# A nanobody against a putative Sphingobacterium acetyltransferase

The starting design was a 118-residue nanobody set against a putative acetyltransferase from Sphingobacterium. All structures and binding effects described here were predicted by computation, and none is an experimental finding.

Target sequence: MEKITFRFGTLHDIVSLQELFVGTIKSICIQDYSAEQVAVWSSGSENMQRWTQVLTEQYVLIAVLNNSIVGFCTLAEGRYIDLFFVHKDYQGQKIASQLYQYIEAEARRQNTDRLTADVSKTAKPFFIKMGFTTVKEQEVILKDVAFINYKMVKAITPNQNSACFGL

Starting nanobody: QVQLQESGGGLVQPGGSLRLSCIASGRTFQILAMGWFRQVPGKERTFVSGIDSFGKKTYYVNSVKGRFTISRDRAKNTVYLQMNSLKPEDTAVYYCAAKLLSEEEPYWGQGTQVTVSS

Folding the sequences together gives this model.
Amino acid sequence: MEKITFRFGTLHDIVSLQELFVGTIKSICIQDYSAEQVAVWSSGSENMQRWTQVLTEQYVLIAVLNNSIVGFCTLAEGRYIDLFFVHKDYQGQKIASQLYQYIEAEARRQNTDRLTADVSKTAKPFFIKMGFTTVKEQEVILKDVAFINYKMVKAITPNQNSACFGL
Amino acid sequence: QVQLQESGGGLVQPGGSLRLSCIASGRTFQILAMGWFRQVPGKERTFVSGIDSFGKKTYYVNSVKGRFTISRDRAKNTVYLQMNSLKPEDTAVYYCAAKLLSEEEPYWGQGTQVTVSS
């Protein structure tokens, strides 16, 4: 069995992450969103300023299997889960759970007591399984197309020992 | 692997200032945090200050808050410790440290001596 490994993302990963983002939305989210919604949401891959900002400012964790990127997630400011995607062909292999465990550990290391996320209909069951609760259902308008997603939160216990080194 | 090289230590009178630098090389893309520890002979290394690779958080032991400032230049893989209002009790060897993803122990530099004498 090949083992999943994890590394940080860099600017050199932008194209690969954009491809995974688009591929996951178009193949998996169609169960919960219309074709128009999927097209608009996946067009977010074209915003190079946003992707550059994510890769330079956020905790970006990439899951790798057989030298291929199979998932990634990002944490902004130690508290906000911004992006969370697992490749369409690798669903059900615990990649999402492992990515989440790293995200939560990083938030605790940054002395955070509450994680937040704006979660798609598609991802909501996973976040509930990870212990998030829904604060509200919300409507987001992107390019004149309405989307339903969910503001979700999870209380966590910060790591207050040894500050950022965990010693 | 990651290699850390400190510089900027020296001898200074109480109330003086020094700026420490630490440049990281090697697999620097795996670094979660960088920072500084210090050690007085015969005692354990103790945490001084740290900065996260991602996010804006900095960390300080209480005894240096308001006197020391940590900063990072991501393009140069360099961390700085500006030490102001130095006291004799700040005398120690200062070690740069880097915490890497999935590794339990930090990587250490070789240390730079800071001596504050009246």

Numbering runs sequentially along each chain, without an antibody scheme. The binder's CDR1 and CDR3 loops placed L32 and L101 against a hydrophobic patch around target F8. In CDR2, F54 bordered that patch and D52 formed a salt bridge with target R109. Framework residues F37 and F47 joined CDR3 in cradling the target's C-terminal tail around F165. Each round tested one mutation on the parent, the best design so far.

## Round 1: A97->L

A97->L within the binder's CDR3 had a neutral predicted influence on binding. Alanine had rested against target F165, whereas leucine found no lasting partner. Binder A33 picked up contact with F165, perhaps compensating. The parent was retained.

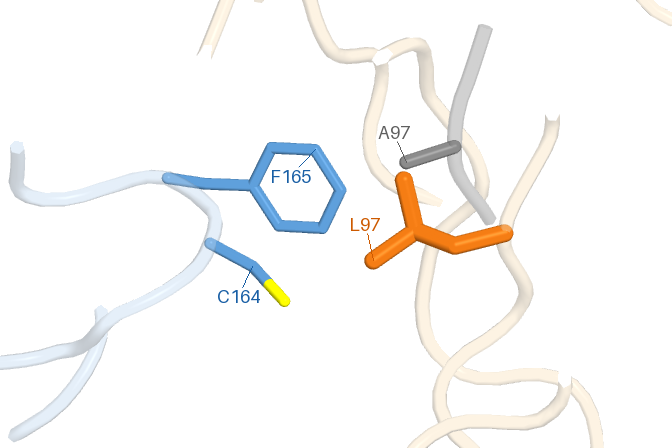
A97->L beside target C164 and F165, with the old side chain gray, the new one orange and target residues blue. In every panel, a dashed line is a polar contact in that particular model; the discussion ignores those that don't recur across predictions.

## Round 2: L101->N

The predicted affinity conferred by L101->N trailed that of the parent. This CDR3 leucine had nestled among target F6, F8, L61 and Y102. The variant could not be placed reliably, but a polar amide would probably find few hydrogen-bond partners in that patch. Leucine stayed.

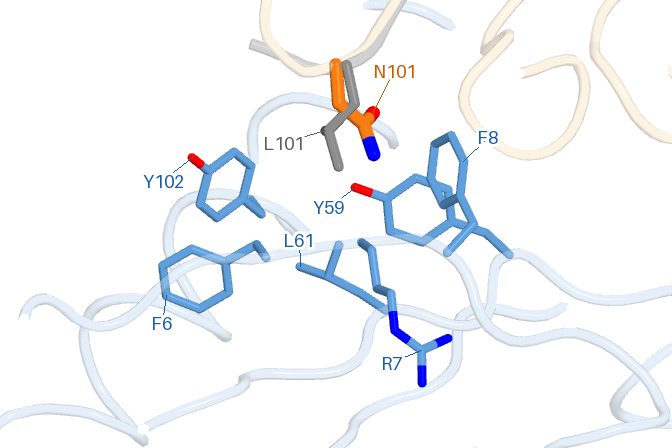
L101->N overlaid on the parent's pose, among target F6, F8, L61 and Y102.

## Round 3: K99->I

Following K99->I in CDR3, predicted binding was greatly reduced, and lysine was kept. It had lain against target F165, as its long, flexible chain allows. Shorter, branched isoleucine may have fitted poorly, although no dependable structure emerged to show it.

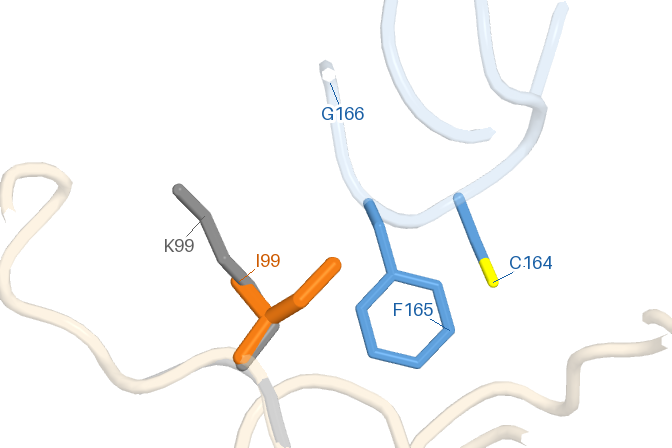
K99->I overlaid on the parent's pose, beside target C164, F165 and G166.

## Round 4: L101->V

With L101->V swapped in, the nanobody ended up a weaker predicted binder. Its placement was uncertain, and leucine again stayed. Valine is hydrophobic but shorter, so together with the asparagine result this suggested that the patch around target F8 needed reach as well as nonpolar character.

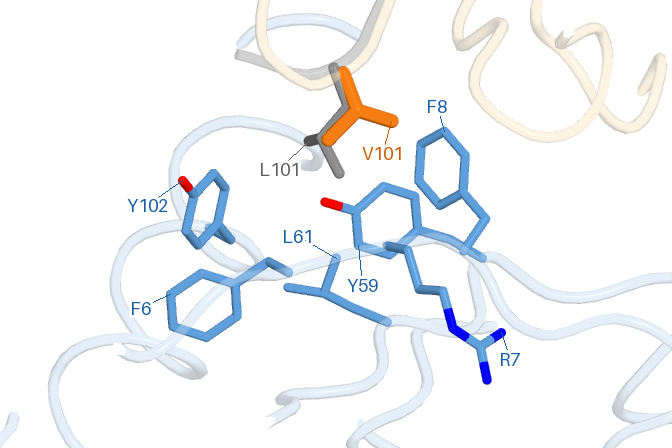
L101->V overlaid on the parent's pose, among target F6, F8, L61 and Y102.

## Round 5: F29->W

F29->W within CDR1 was neutral for predicted binding. Both rings only grazed target F8, so the added bulk bought nothing locally. Binder F47 and W108 gained contacts with the target's tail without evident benefit, and the parent stood.

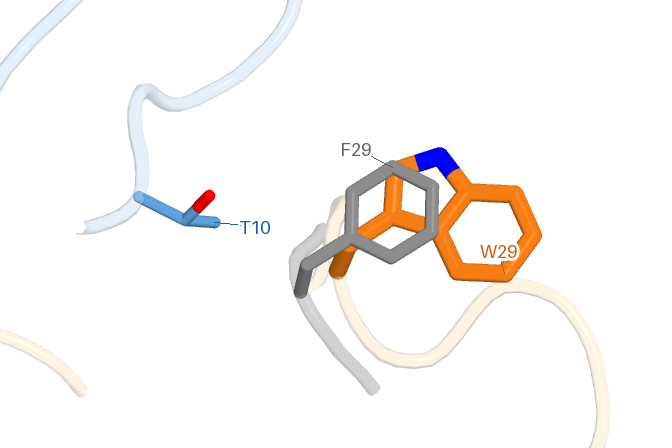
F29->W shown with target T10.

## Round 6: F54->H

The computed affinity conferred by F54->H fell below the parent's. Phenylalanine had lain against target F8, Q58 and Y59, with a backbone hydrogen bond to Q110. Smaller, more polar histidine may have covered that surface less well, but its pose was unresolved. The mutation was dropped.

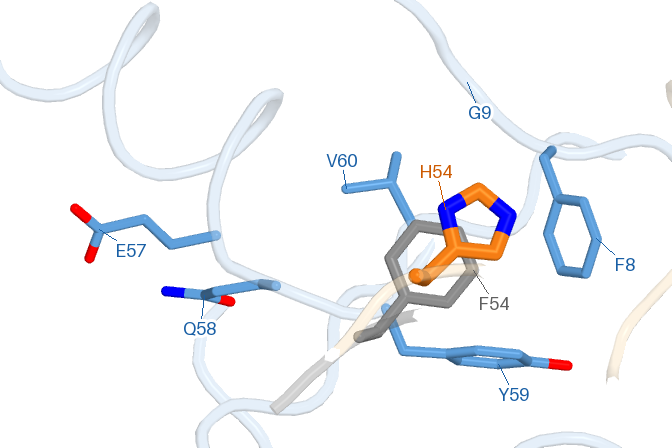
F54->H near target F8, E57, Q58 and Y59.

## Round 7: K57->R

Following K57->R in CDR2, predicted binding was essentially unaltered. Arginine preserved lysine's hydrogen bond to the backbone of target Q110 and also leaned against that residue. The two long, positively charged side chains appeared interchangeable, and lysine remained.

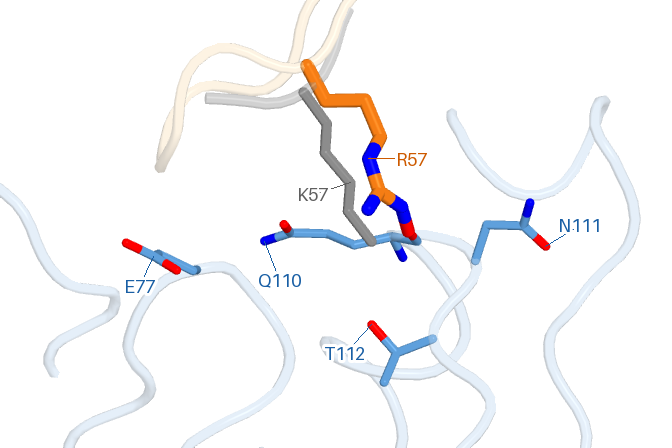
K57->R near target E77, Q110, N111 and T112.

## Round 8: F29->D

Swapping in F29->D made the nanobody a much stronger predicted binder. Where phenylalanine had merely brushed target F8, aspartate lay against target R7 and formed a backbone-to-backbone hydrogen bond with F8. Elsewhere, binder D52 gained a hydrogen bond to target Q110, and binder P106 reached target F165.

A small side chain may have let CDR1 approach the target strand as neither aromatic ring could, with its negative charge plausibly suiting the neighboring arginine. This design became the parent.

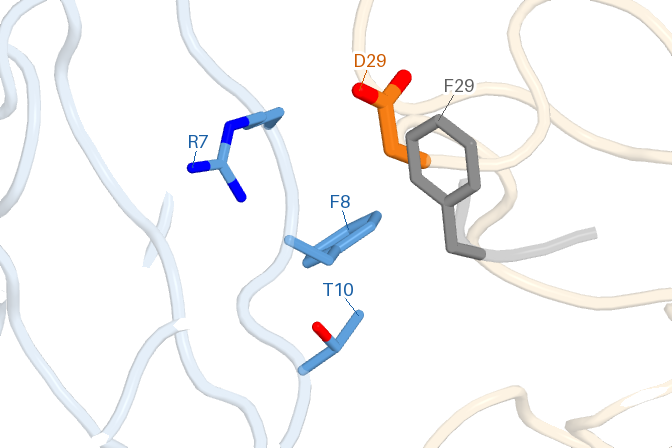
F29->D beside target R7, F8 and T10.

## Round 9: F54->Y

F54->Y within CDR2 was predicted to favor binding and was carried forward. The ring kept target Q58 and Y59, exchanged F8 for E106, and gained hydrogen bonds to E106 and Q110. Binder G55 also formed a backbone hydrogen bond with target T56. Tyrosine's hydroxyl probably let one residue serve both an aromatic surface and a polar helix face.

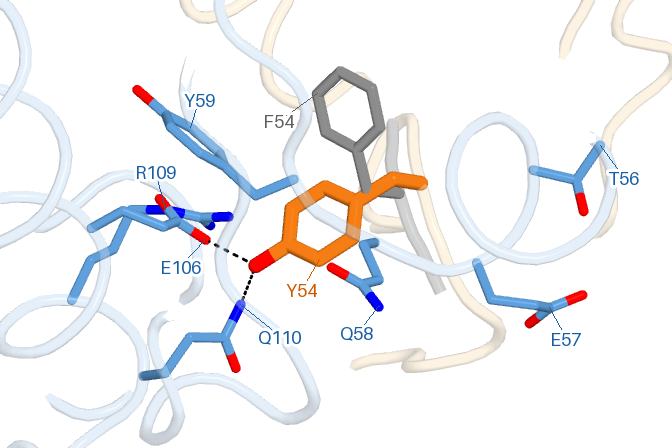
F54->Y among target T56, Q58, Y59, E106 and Q110.

## Round 10: L32->N

The predicted affinity conferred by L32->N lagged far behind that of the parent. The CDR1 leucine had spanned target F8, Y59 and R109, whereas asparagine kept only F8. Binder Y54 also lost target Q58 and Y59, suggesting that leucine's nonpolar bulk helped seat the adjacent loop. Leucine was retained.

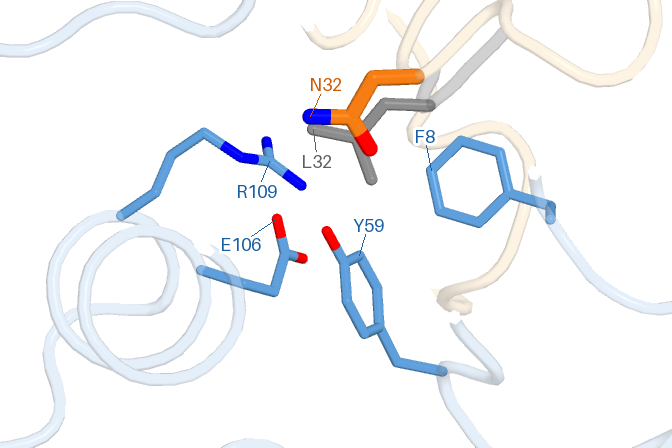
L32->N near target F8, Y59, E106 and R109.

## Round 11: Y54->D

Following Y54->D, modelled binding was sharply reduced, and tyrosine stayed. No trustworthy pose was obtained. Aspartate removed the ring that had covered target Q58 and Y59, and its charge may have been repelled by target E106.

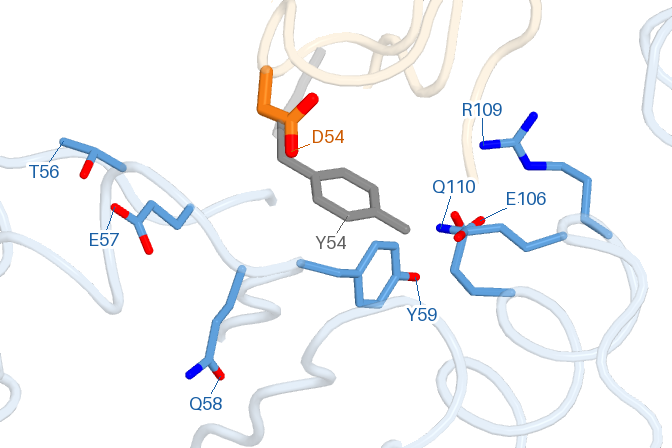
Y54->D among target Q58, Y59, E106 and Q110.

## Round 12: M34->S

With M34->S swapped into CDR1, the nanobody was predicted to bind much like the parent, which was kept. Both side chains only skimmed the target's tail. Binder R74 lost its hydrogen bond to the backbone of target T56 at no apparent cost.

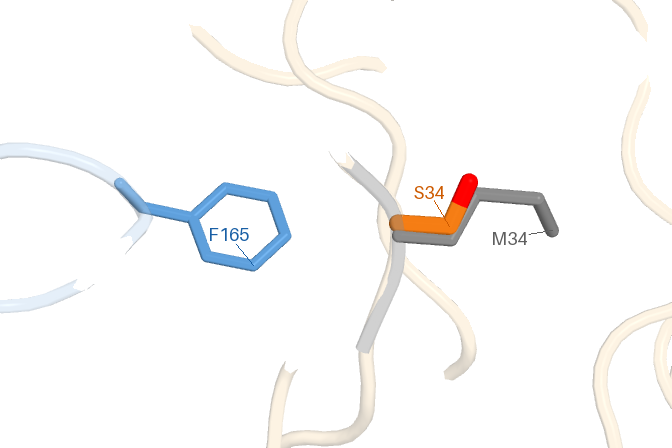
M34->S beside target F165.

## Round 13: K57->L

K57->L within CDR2 strongly disfavored predicted binding and was discarded. Leucine touched target Q110 but could not replace lysine's hydrogen bond. The bonds from binder D52 to target Q110 and from binder Y54 to target E106 also disappeared. Since arginine had been tolerated, a long, positively charged donor seemed to support this polar network.

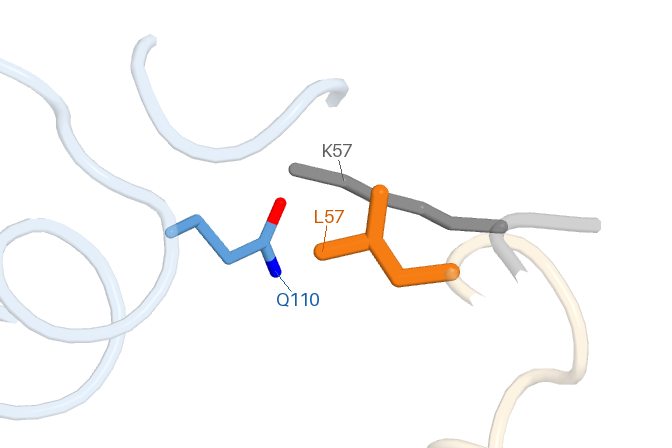
K57->L beside target Q110.

## Round 14: Y54->H

The expected affinity conferred by Y54->H trailed the parent's. Histidine settled against target F8 and Y59 without tyrosine's hydrogen bonds to E106 and Q110, and binder G55 and R74 both let go of target T56. The smaller ring was probably too short to bridge the site, so tyrosine remained.

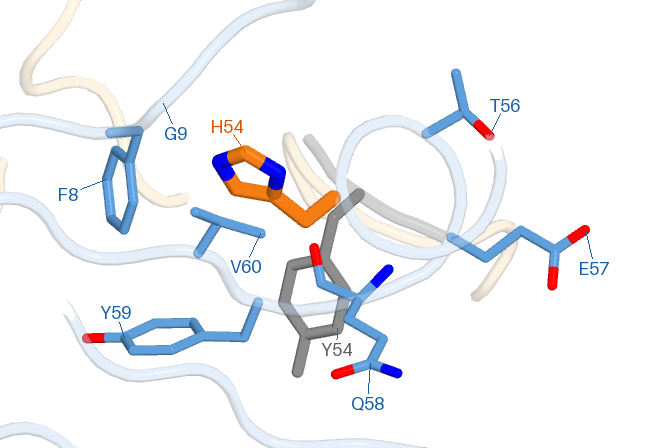
Y54->H near target F8, T56, Q58 and Y59.

## Round 15: Q30->L

Following Q30->L in CDR1, predicted binding was enhanced. Glutamine's hydrogen bond to the backbone of target F6 gave way to leucine lying along target R7, and binder Y54 gained contact with target E57. Covering arginine's hydrocarbon stem may have been worth more than a hydrogen bond for which water competes. This variant became the parent.

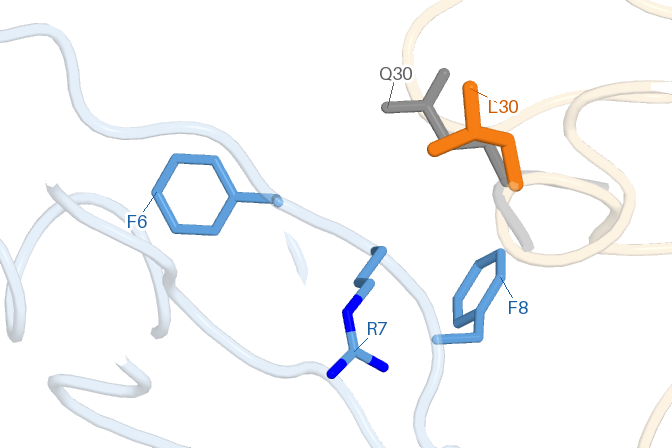
Q30->L beside target F6, R7 and F8.

## Round 16: Y59->R

Swapping Y59->R into the binder's CDR2 left it a far weaker predicted binder. Tyrosine had rested on target C164, whereas arginine met target L167. Binder F37 lost L167, and binder Y54 lost target E57 and E106. A flexible, charged chain seemed a poor substitute for a ring beside the hydrophobic tail, and tyrosine was kept.

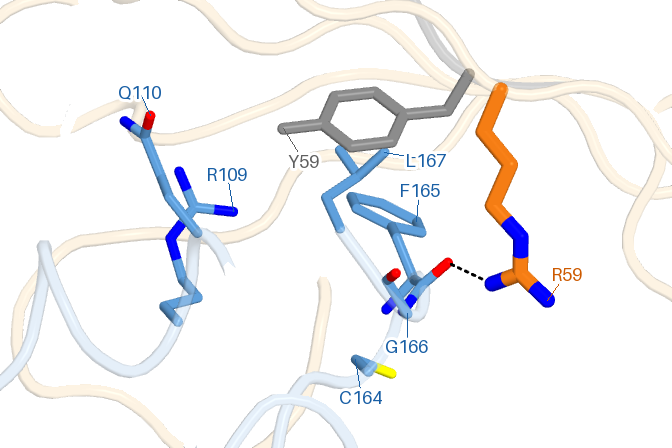
Binder Y59->R near target C164, F165, G166 and L167.

## Round 17: Y59->A

Y59->A at the same binder position strongly disfavored computed binding and was also dropped. Alanine touched target G166 instead of C164. Despite some new tail contacts, binder F37 lost target L167 and binder F47 lost target C164. That both a long and a short replacement rearranged these contacts suggested that the ring helped position the tail.

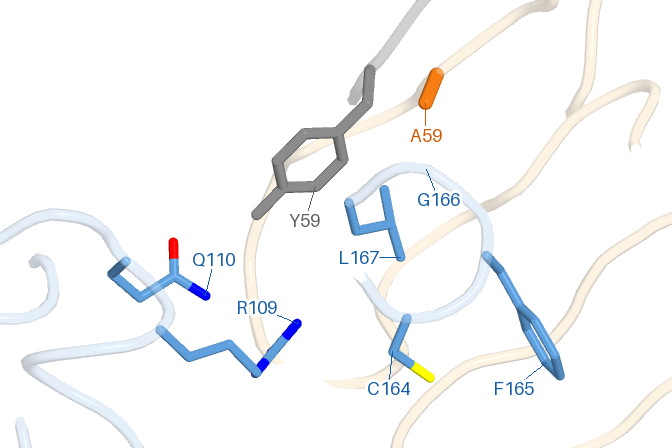
Binder Y59->A near target C164, F165, G166 and L167.

## Round 18: A98->W

The predicted affinity conferred by A98->W fell far short of the parent's. This CDR3 alanine had made only glancing contact with target F165, and the variant could not be placed with confidence, so contacts did not explain the loss. Tryptophan may have crowded the base of the loop. Alanine stayed.

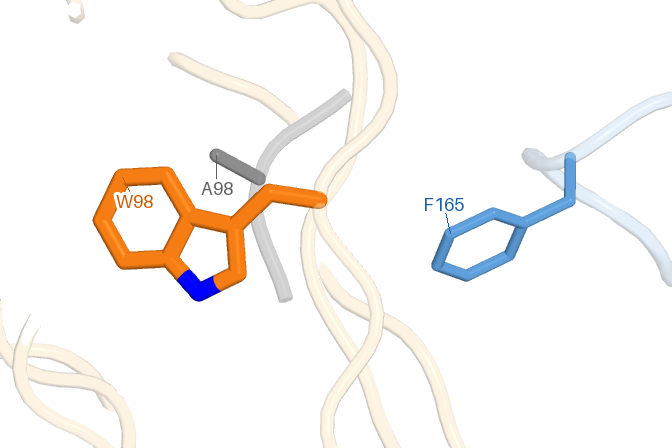
A98->W beside target F165.

## The final design and what the target wants

The best design carried F29->D, Q30->L and F54->Y. It was predicted to bind far better than the start, with a confidently modelled interface.

Final nanobody: QVQLQESGGGLVQPGGSLRLSCIASGRTDLILAMGWFRQVPGKERTFVSGIDSYGKKTYYVNSVKGRFTISRDRAKNTVYLQMNSLKPEDTAVYYCAAKLLSEEEPYWGQGTQVTVSS

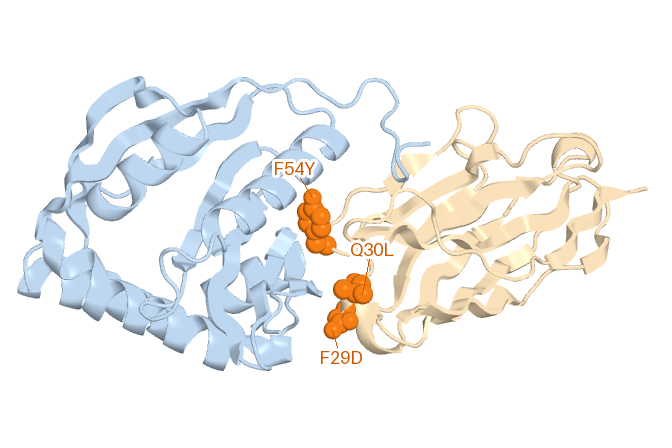
The final complex, with the target pale blue, the binder pale orange and the side chains that differ from the start as orange spheres.

The predictions favored a binder that engaged three neighboring surfaces. Along the target strand from F6 to F8, they preferred aspartate to a large ring at binder position 29, and leucine to glutamine at 30. The adjoining hydrophobic patch called for full-length nonpolar side chains, supplied by binder L32 and L101.

At the target helix bearing E106, R109 and Q110, they favored a polar network: a hydroxyl-bearing ring at binder position 54 and a long, positively charged donor at 57. Binder D52 supplied a salt bridge there, though it was never varied.

The target's tail was best accommodated with binder Y59 and K99 left in place, alongside the untested F37, F47 and P106. The substitutions tried at binder positions 34 and 97 made little difference. The predictions argued against asparagine at 32 or 101, valine at 101, histidine or aspartate at 54, branched hydrophobic replacements for K57 or K99, loss of the ring at 59, and tryptophan's bulk at 98.